# A nanobody against a Bacteroidota GRAM domain-containing protein

## The starting design

The target was a GRAM domain-containing protein from Bacteroidota, and the binder was a 118-residue nanobody. All structures and binding changes here were computed, and none was observed experimentally.

Target: MLTPDEHIEIEDTTNLWRGIEAVGGKLYLTNKKLVFKPHKLNIQKGQINIHYNNITEIRKRKTAKVIDNGIQIKTHDGNEFNFVINEREKWIEKLNNKIK

Starting nanobody: QVQLQESGGGLVQAGGSLRLSCAGSGRFSIIDLLAWFRQAPGKEREFVSSIFTDNDFTVYRDSVKGRFTIARDNAANAVYLQMNSLKPEDTAVYYCAAFSGSDDPWYWGQGTQVTVSS

The two are predicted to dock like this:
């Protein structure tokens, strides 16, 4: 859910690795945070918000150990988020600009 | 526990089209990701395209974007690769592959030969 002064800068279709399962959804880059919304009906329980000031590391990751289209995001609380996204260099560049 | 069988390979002139098919059987419901890879003689196997089963998210190797289309038929446990505007450098054995996070290696088909003549 966006606040009144928050806007989406880019969005695209993604999968998030939730344990051993790939969960399809949308990834949104806003002026304040990264938002993952799963595509299933119960999206409020599955939505993930990652505020930029909580991000400690952004790395490239291999999907299924072979495909070079993954992004791993680590946060201060020790959580890891493993996304699969097209144009990952664009996403990494924009994220790096947000966390500086 | 997953079996994959490719078909549809053959010889085609440059600029032509082929459609590869892959029939799946076994515990196909646990598959998170379906993919096509290819391998030319003496070269490493390389990624061509993939499709996630939950939301049909597709990915393509840059050199095939706009020419190849991956699709699947969930009811038939099948995945396809439509290859248009073929070039001699597309010549390879094409492999269907499936990945499940729970089983954690790839399942592979036997391969089908695609030969593109100039």
């Amino acid at each position: 859910m966006l606040t009144p002064d928050e806007h989406i800068e880019i969005e695209d279709t993604t999968n998030l690795w939730r344990g051993i399962e790939a969960v399809g959804g949308k990834l949104y880059l806003t002026n304040k945070k990264l938002v993952f919304k799963p595509h299933k009906l119960n999206i409020q329980k599955g939505q993930i918000n990652i505020h930029y000031n909580n991000i400690t590391e952004i790395r490239k990751r291999k999907t299924a150990k072979v495909i070079d289209n993954g992004i791993q995001i680590k946060t201060h609380d020790g959580n890891e988020f493993n996304f699969v996204i097209n144009e990952r260099e664009k996403w990494i560049e924009k994220l790096n600009n947000k966390i500086k | 526990q997953v079996q994959l069988q490719e078909s549809g390979g053959g010889l085609v002139q440059a600029g032509g089209s082929l459609r590869l098919s892959c029939a799946g059987s076994g515990r196909f419901s646990i598959i998170d990701l379906l993919a096509w890879f290819r391998q030319a003689p003496g070269k490493e196997r390389e990624f061509v395209s993939s499709i996630f089963t939950d939301n049909d998210f597709t990915v393509y190797r840059d050199s095939v974007k706009g020419r190849f289309t991956i699709a699947r038929d969930n009811a038939a446990n099948a995945v396809y690769l439509q290859m248009n505007s073929l070039k001699p450098e597309d010549t390879a054995v094409y492999y269907c592959a499936a990945f499940s996070g729970s089983d954690d290696p790839w399942y592979w088909g036997q391969g089908t030969q695609v030969t593109v003549s100039s």

Residues are numbered sequentially along each chain, without an antibody numbering scheme. The binder's CDR2 lay across the target's strands around N15 and V84. Binder D32, F52 and F99 gathered around target W17, while W106 and the framework's F37 and F47 covered the target loop from A64 to I67. Each round edited the baseline, the best design up to that point.

## CDR2 and its CDR3 neighbours

Round 1 made the edit N55I. The asparagine had hydrogen-bonded to target N15 and the T14 backbone, and rested against G24. With isoleucine there, predicted affinity fell sharply. No reliable pose emerged, plausibly because a branched hydrocarbon cannot supply the amide's hydrogen bonds.

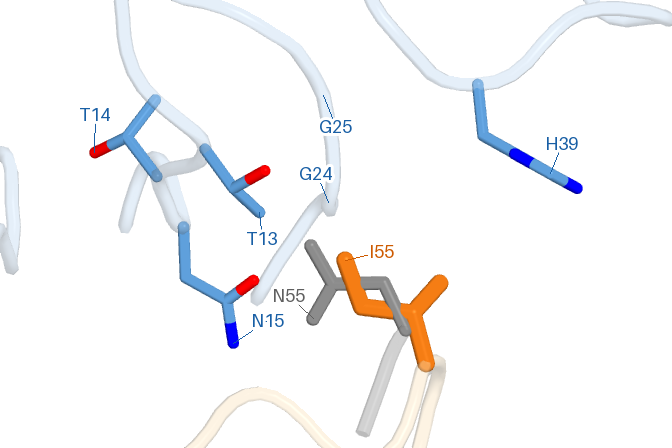
N55I near target T14, N15 and G24, with the old side chain gray, the new one orange and target residues blue. Dashes in these pictures mark polar contacts in a single prediction; a bond that most other predictions lack is treated as absent in the text.

Round 2 combined N55R, at the same polar site, with S102F, whose serine had touched target I20. The variant was expected to bind far more weakly than the baseline. Its placement was uncertain. Arginine may be too long for the asparagine's niche, but the two edits could not be separated.

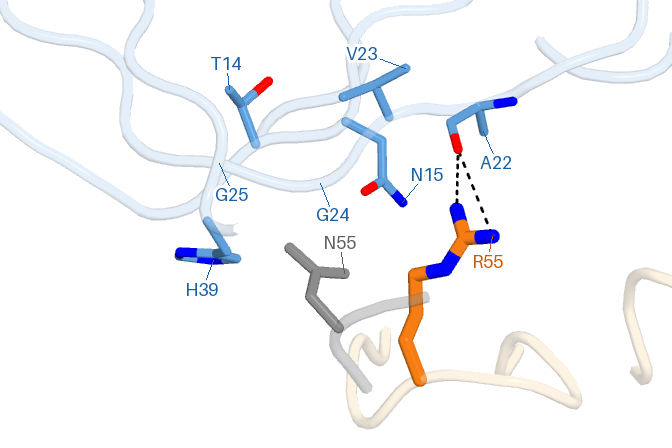
N55R beside target T14, N15 and G24.

Round 3 paired D54P with T58A. The aspartate had hydrogen-bonded to target H39 and the G24 backbone and formed a salt bridge with K40, while the threonine's backbone had bonded to target N86. The variant ranked below the baseline in predicted binding. P54 lay against target A22, A58 only grazed N86, and binder N55 gained a bond to H39. Proline may have strained the loop, though neither edit was tested alone.

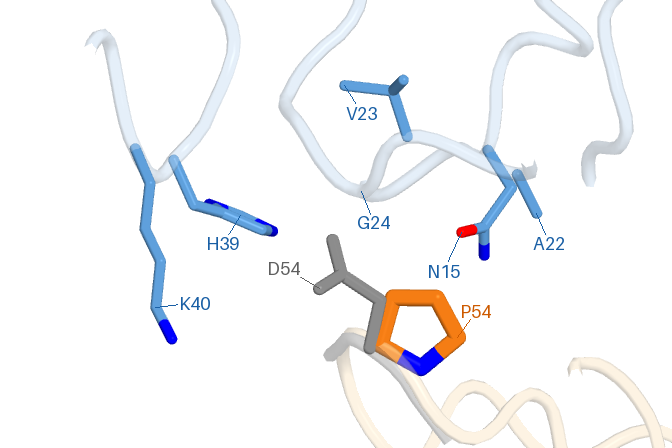
D54P among target A22, G24, H39 and K40.

Round 4 tried D54N with F99I, replacing a ring that had rested on target W17 and A64. Predicted affinity went down steeply. N54 bonded instead to target N15 and the A22 backbone, and I99 left W17 and merely brushed A64. Binder S102 reached W17, while N55 traded its G24 contact for a bond to H39. Losing the aromatic cover on W17 was a plausible cause, although position 54 had changed too.

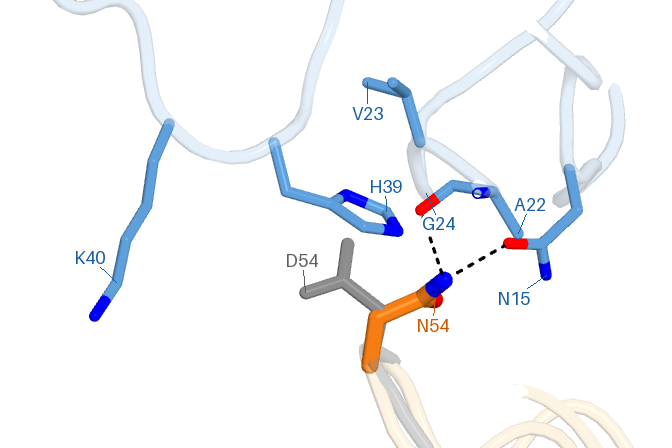
D54N near target N15, A22, H39 and K40.

Round 5 joined F52Y to D54S. The phenylalanine had sat among target N15, W17, A22 and V84, close to the aspartate's polar site. This pair was modelled to weaken binding greatly. There was no trustworthy pose to inspect, but tyrosine's hydroxyl might fit poorly in that largely nonpolar patch.

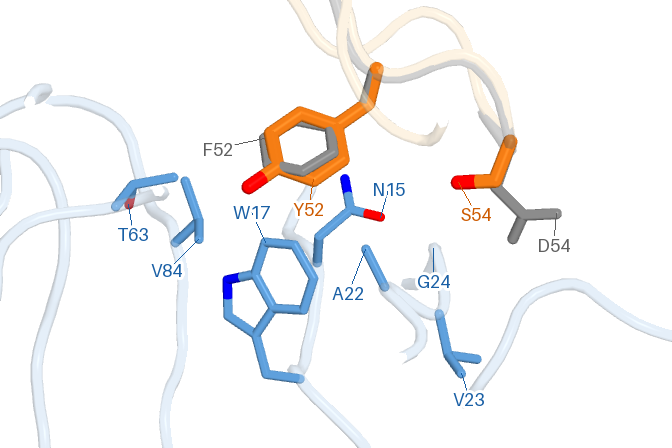
F52Y and D54S, laid onto the earlier design's pose, near target N15, W17, A22 and V84.

Round 6 made T58N alone, at the position whose backbone had bonded to target N86. Predicted binding came out stronger, and the variant became the baseline. N58 made only slight contact with N86, so the contacts did not explain the gain.

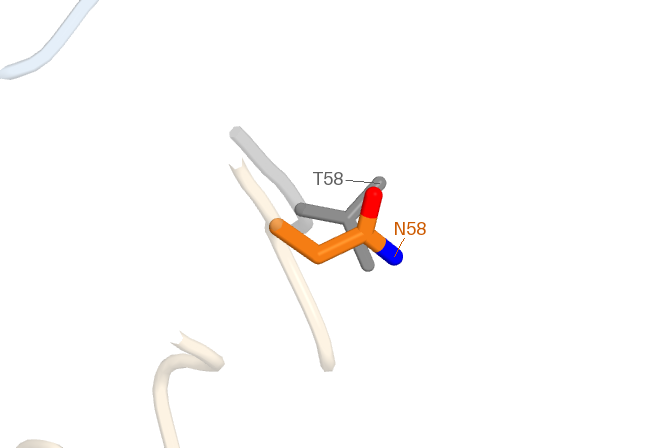
T58N, with no target residue close enough to be drawn.

## The loops around target W17 and A64

Round 7 added a methyl group to CDR3 with G101A. The glycine had just skimmed target W17 and I20. The variant ranked far below the baseline in computed binding. It could not be placed with confidence, suggesting that the loop needs either glycine's unusual backbone freedom or the room it leaves.

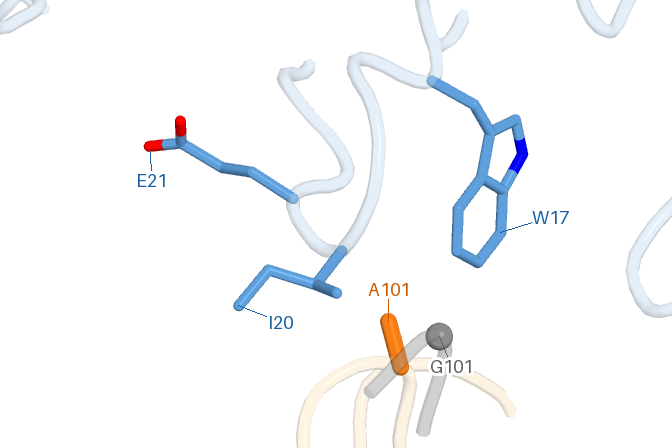
G101A beside target W17, I20 and E21.

Round 8 changed CDR1 with D32L and L33R. The aspartate had lain against target W17 and A22 and bonded to the A22 backbone, while the leucine had lightly touched target T63, A64 and I67. Predicted affinity dropped heavily. The pose was unresolved. Leucine cannot make that side-chain bond, and arginine would bring charge to a mostly nonpolar spot, so either could have contributed.

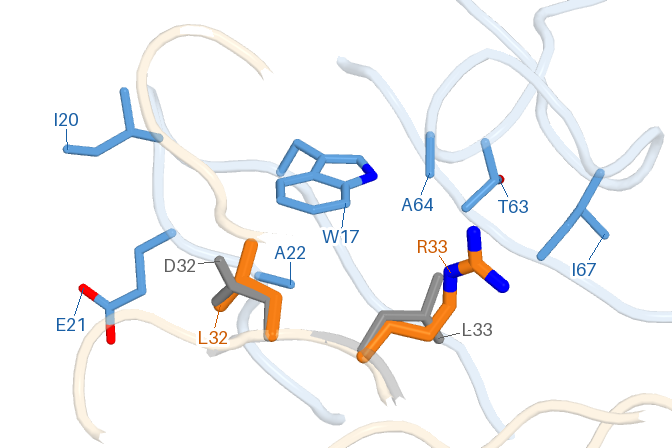
D32L and L33R, laid onto the earlier design's pose, near target W17, A22, A64 and I67.

Round 9 introduced F99Y and W106Y. F99 had covered target W17 and A64, and W106 had contacted A64 and V66 and bonded to the A64 backbone. With both tyrosines, affinity was predicted to fall substantially. Y99 kept the same partners, and Y106 kept the bond and the A64 contact but lost V66. Reduced nonpolar coverage may have mattered, though such modest changes hardly accounted for the size of the drop.

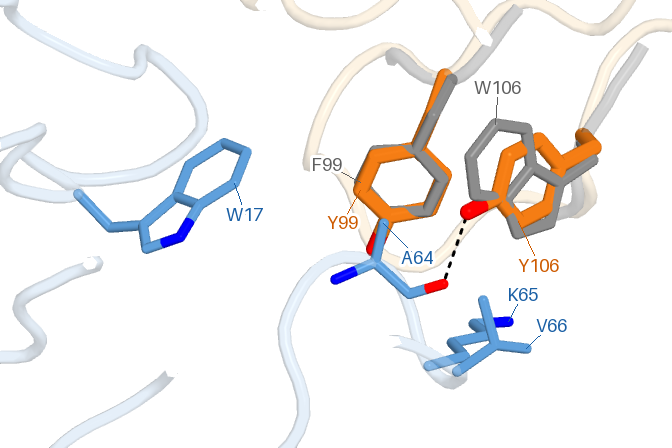
F99Y and W106Y with target W17, A64, K65 and V66.

Round 10 combined F52A and G101E. The ring had contacted target N15, W17, A22, T63 and V84, and the glycine had been near W17 and I20. Much weaker binding was expected than for the baseline. No dependable pose was found. Alanine would leave a hollow at 52, but since even a methyl at 101 had been costly, glutamate alone might have sufficed.

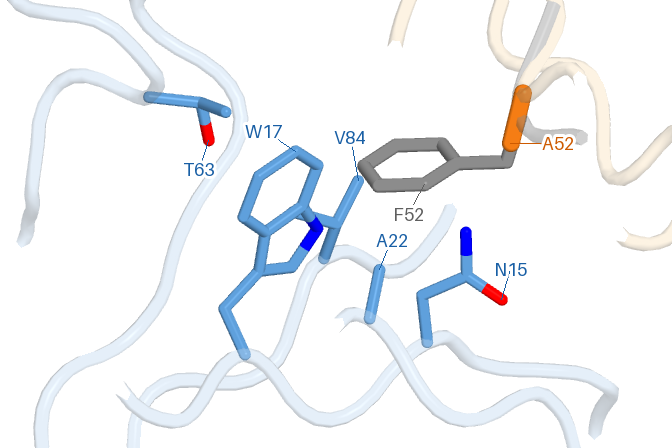
F52A facing target N15, W17, A22, T63 and V84.

## The target surface from T13 to K40

Round 11 paired N55D with G101A, altering the amide bonded to target T14 and N15 and the glycine beside target W17. The variant ranked well beneath the baseline in predicted binding, by a large margin. Its pose was uncertain. Aspartate lacks asparagine's hydrogen-bond donor, but G101A had done similar damage alone, so little could be inferred about N55D.

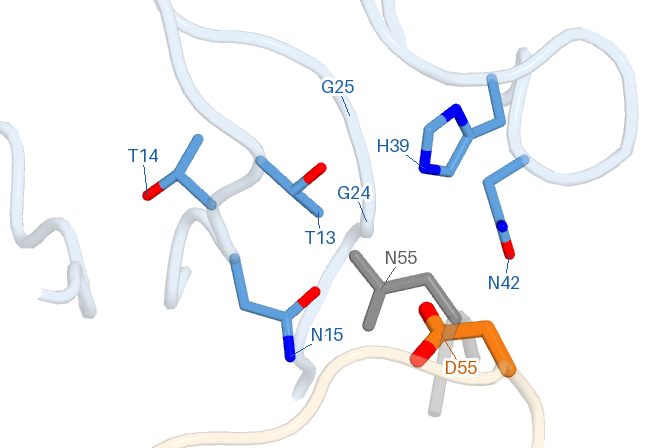
N55D near target T14, N15, G24 and H39.

Round 12 tested D54Y alone, replacing the aspartate that engaged target G24, H39 and K40. Predicted affinity went down markedly. The complex could not be modelled reliably, and a large ring was probably too bulky for this tight turn.

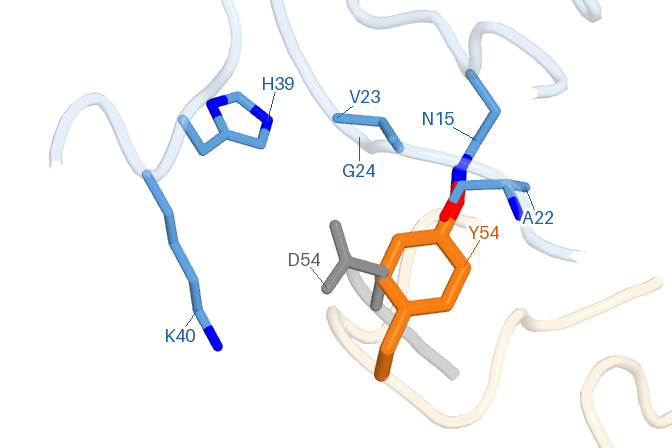
D54Y beside target G24, H39 and K40.

Round 13 made D32R, where the aspartate had contacted target W17 and A22 and bonded to the A22 backbone. With arginine there, computed affinity fell a long way. No convincing pose remained. A long, positive side chain likely could not fit where a short polar one had met the backbone.

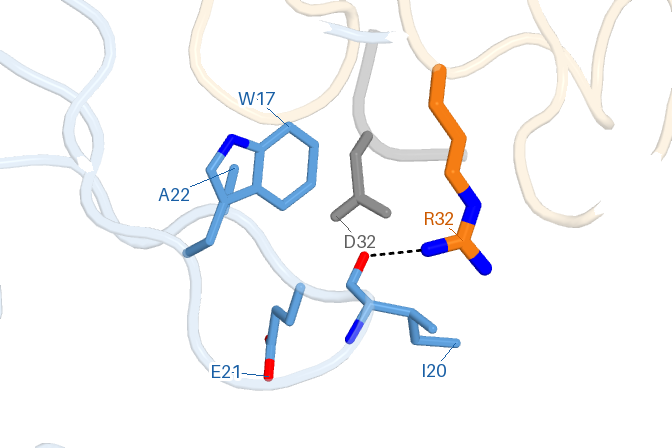
D32R near target W17, I20, E21 and A22.

Round 14 combined D54S with V59D. The aspartate had held target G24, H39 and K40, while the valine had only brushed target I67, N69 and N86. The pair was predicted to bind more strongly, and both edits were carried forward. S54 hydrogen-bonded to target N15, D59 to N69, and binder N55 to H39. The new bonds may have outweighed those lost, though neither edit could take sole credit. The K40 salt bridge appeared dispensable here, which made F52Y the likelier culprit in round 5.

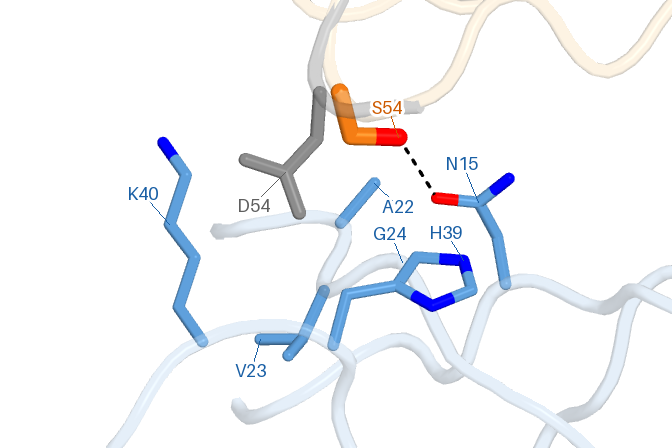
D54S among target N15, G24, H39 and K40.

Round 15 tried D32N and F57L. The aspartate had sat against target W17 and A22, and the phenylalanine against target T13, V84, I85 and N86. The variant ranked higher in predicted binding and became the baseline. N32 kept the old contacts, added target E21 and bonded to the backbones of I20 and A22. L57 settled on target T13, T14 and V84, while binder W106 lost its bond to A64. A neutral amide that can both donate and accept hydrogen bonds may suit the backbone near acidic E21, but the leucine's share was unknown.

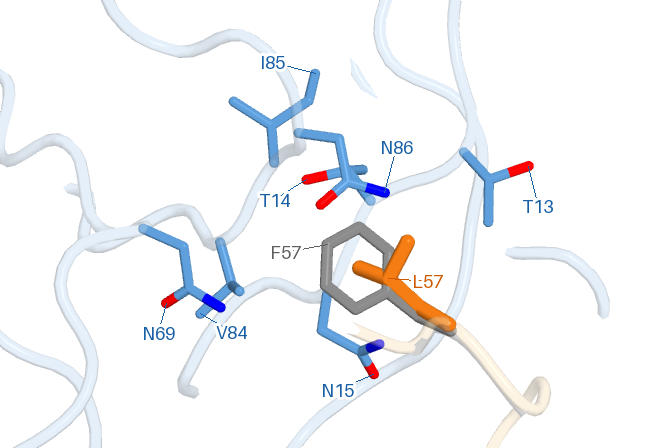
F57L near target T13, T14, V84 and N86.

## The edge by target I67 and N69

Round 16 made S50F, enlarging a serine that had scarcely reached target I67. Predicted affinity went down, and the edit was dropped. F50 pressed against I67 and binder W106 regained its A64 bond, but D59 lost its bond to target N69 and leaned on N86. The ring may have bought nonpolar contact at the expense of a useful polar one.

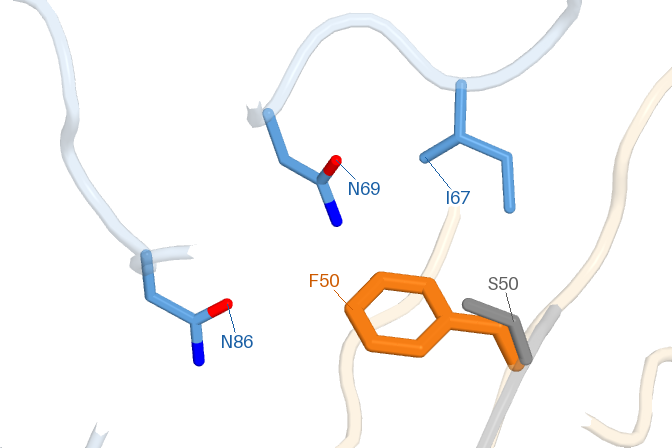
S50F beside target I67, N69 and N86.

## What the target wants

The best design came from round 15 and carried D32N, D54S, F57L, T58N and V59D. It was predicted to bind far better than the start, with a confidently modelled interface.

Final nanobody: QVQLQESGGGLVQAGGSLRLSCAGSGRFSIINLLAWFRQAPGKEREFVSSIFTSNDLNDYRDSVKGRFTIARDNAANAVYLQMNSLKPEDTAVYYCAAFSGSDDPWYWGQGTQVTVSS

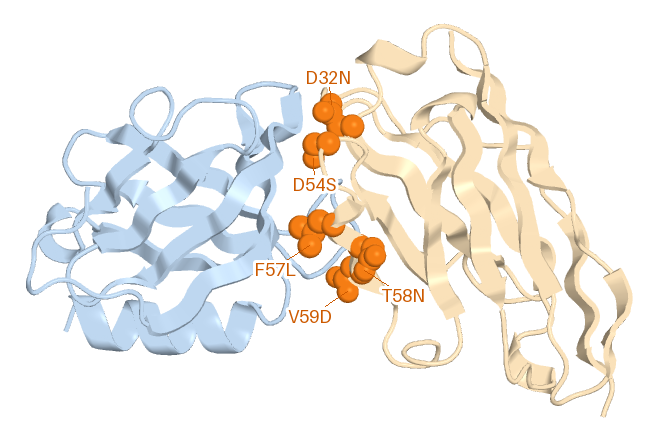
The whole final complex, with the target pale blue, the binder pale orange and side chains that differ from the start as orange spheres.

The predictions favored short polar side chains along the target's exposed backbone and polar residues. Binder N32 met target I20 and A22, S54 met N15, N55 bridged T14, N15 and H39, and D59 reached N69. Asparagine was preferred at 58, whose backbone bonded to target N86 in the final model.

They also favored keeping the binder's nonpolar cover: F52 and F99 around target W17, L57 on T13 and V84, W106 on A64, and the unedited F37 and F47 on V66 and I67. Most of the edited positions changed only in pairs, so their individual preferences remained tentative.

The clearest things to avoid, each tested alone, were arginine at 32, large rings at 50 or 54, isoleucine at 55, and even a methyl in place of G101.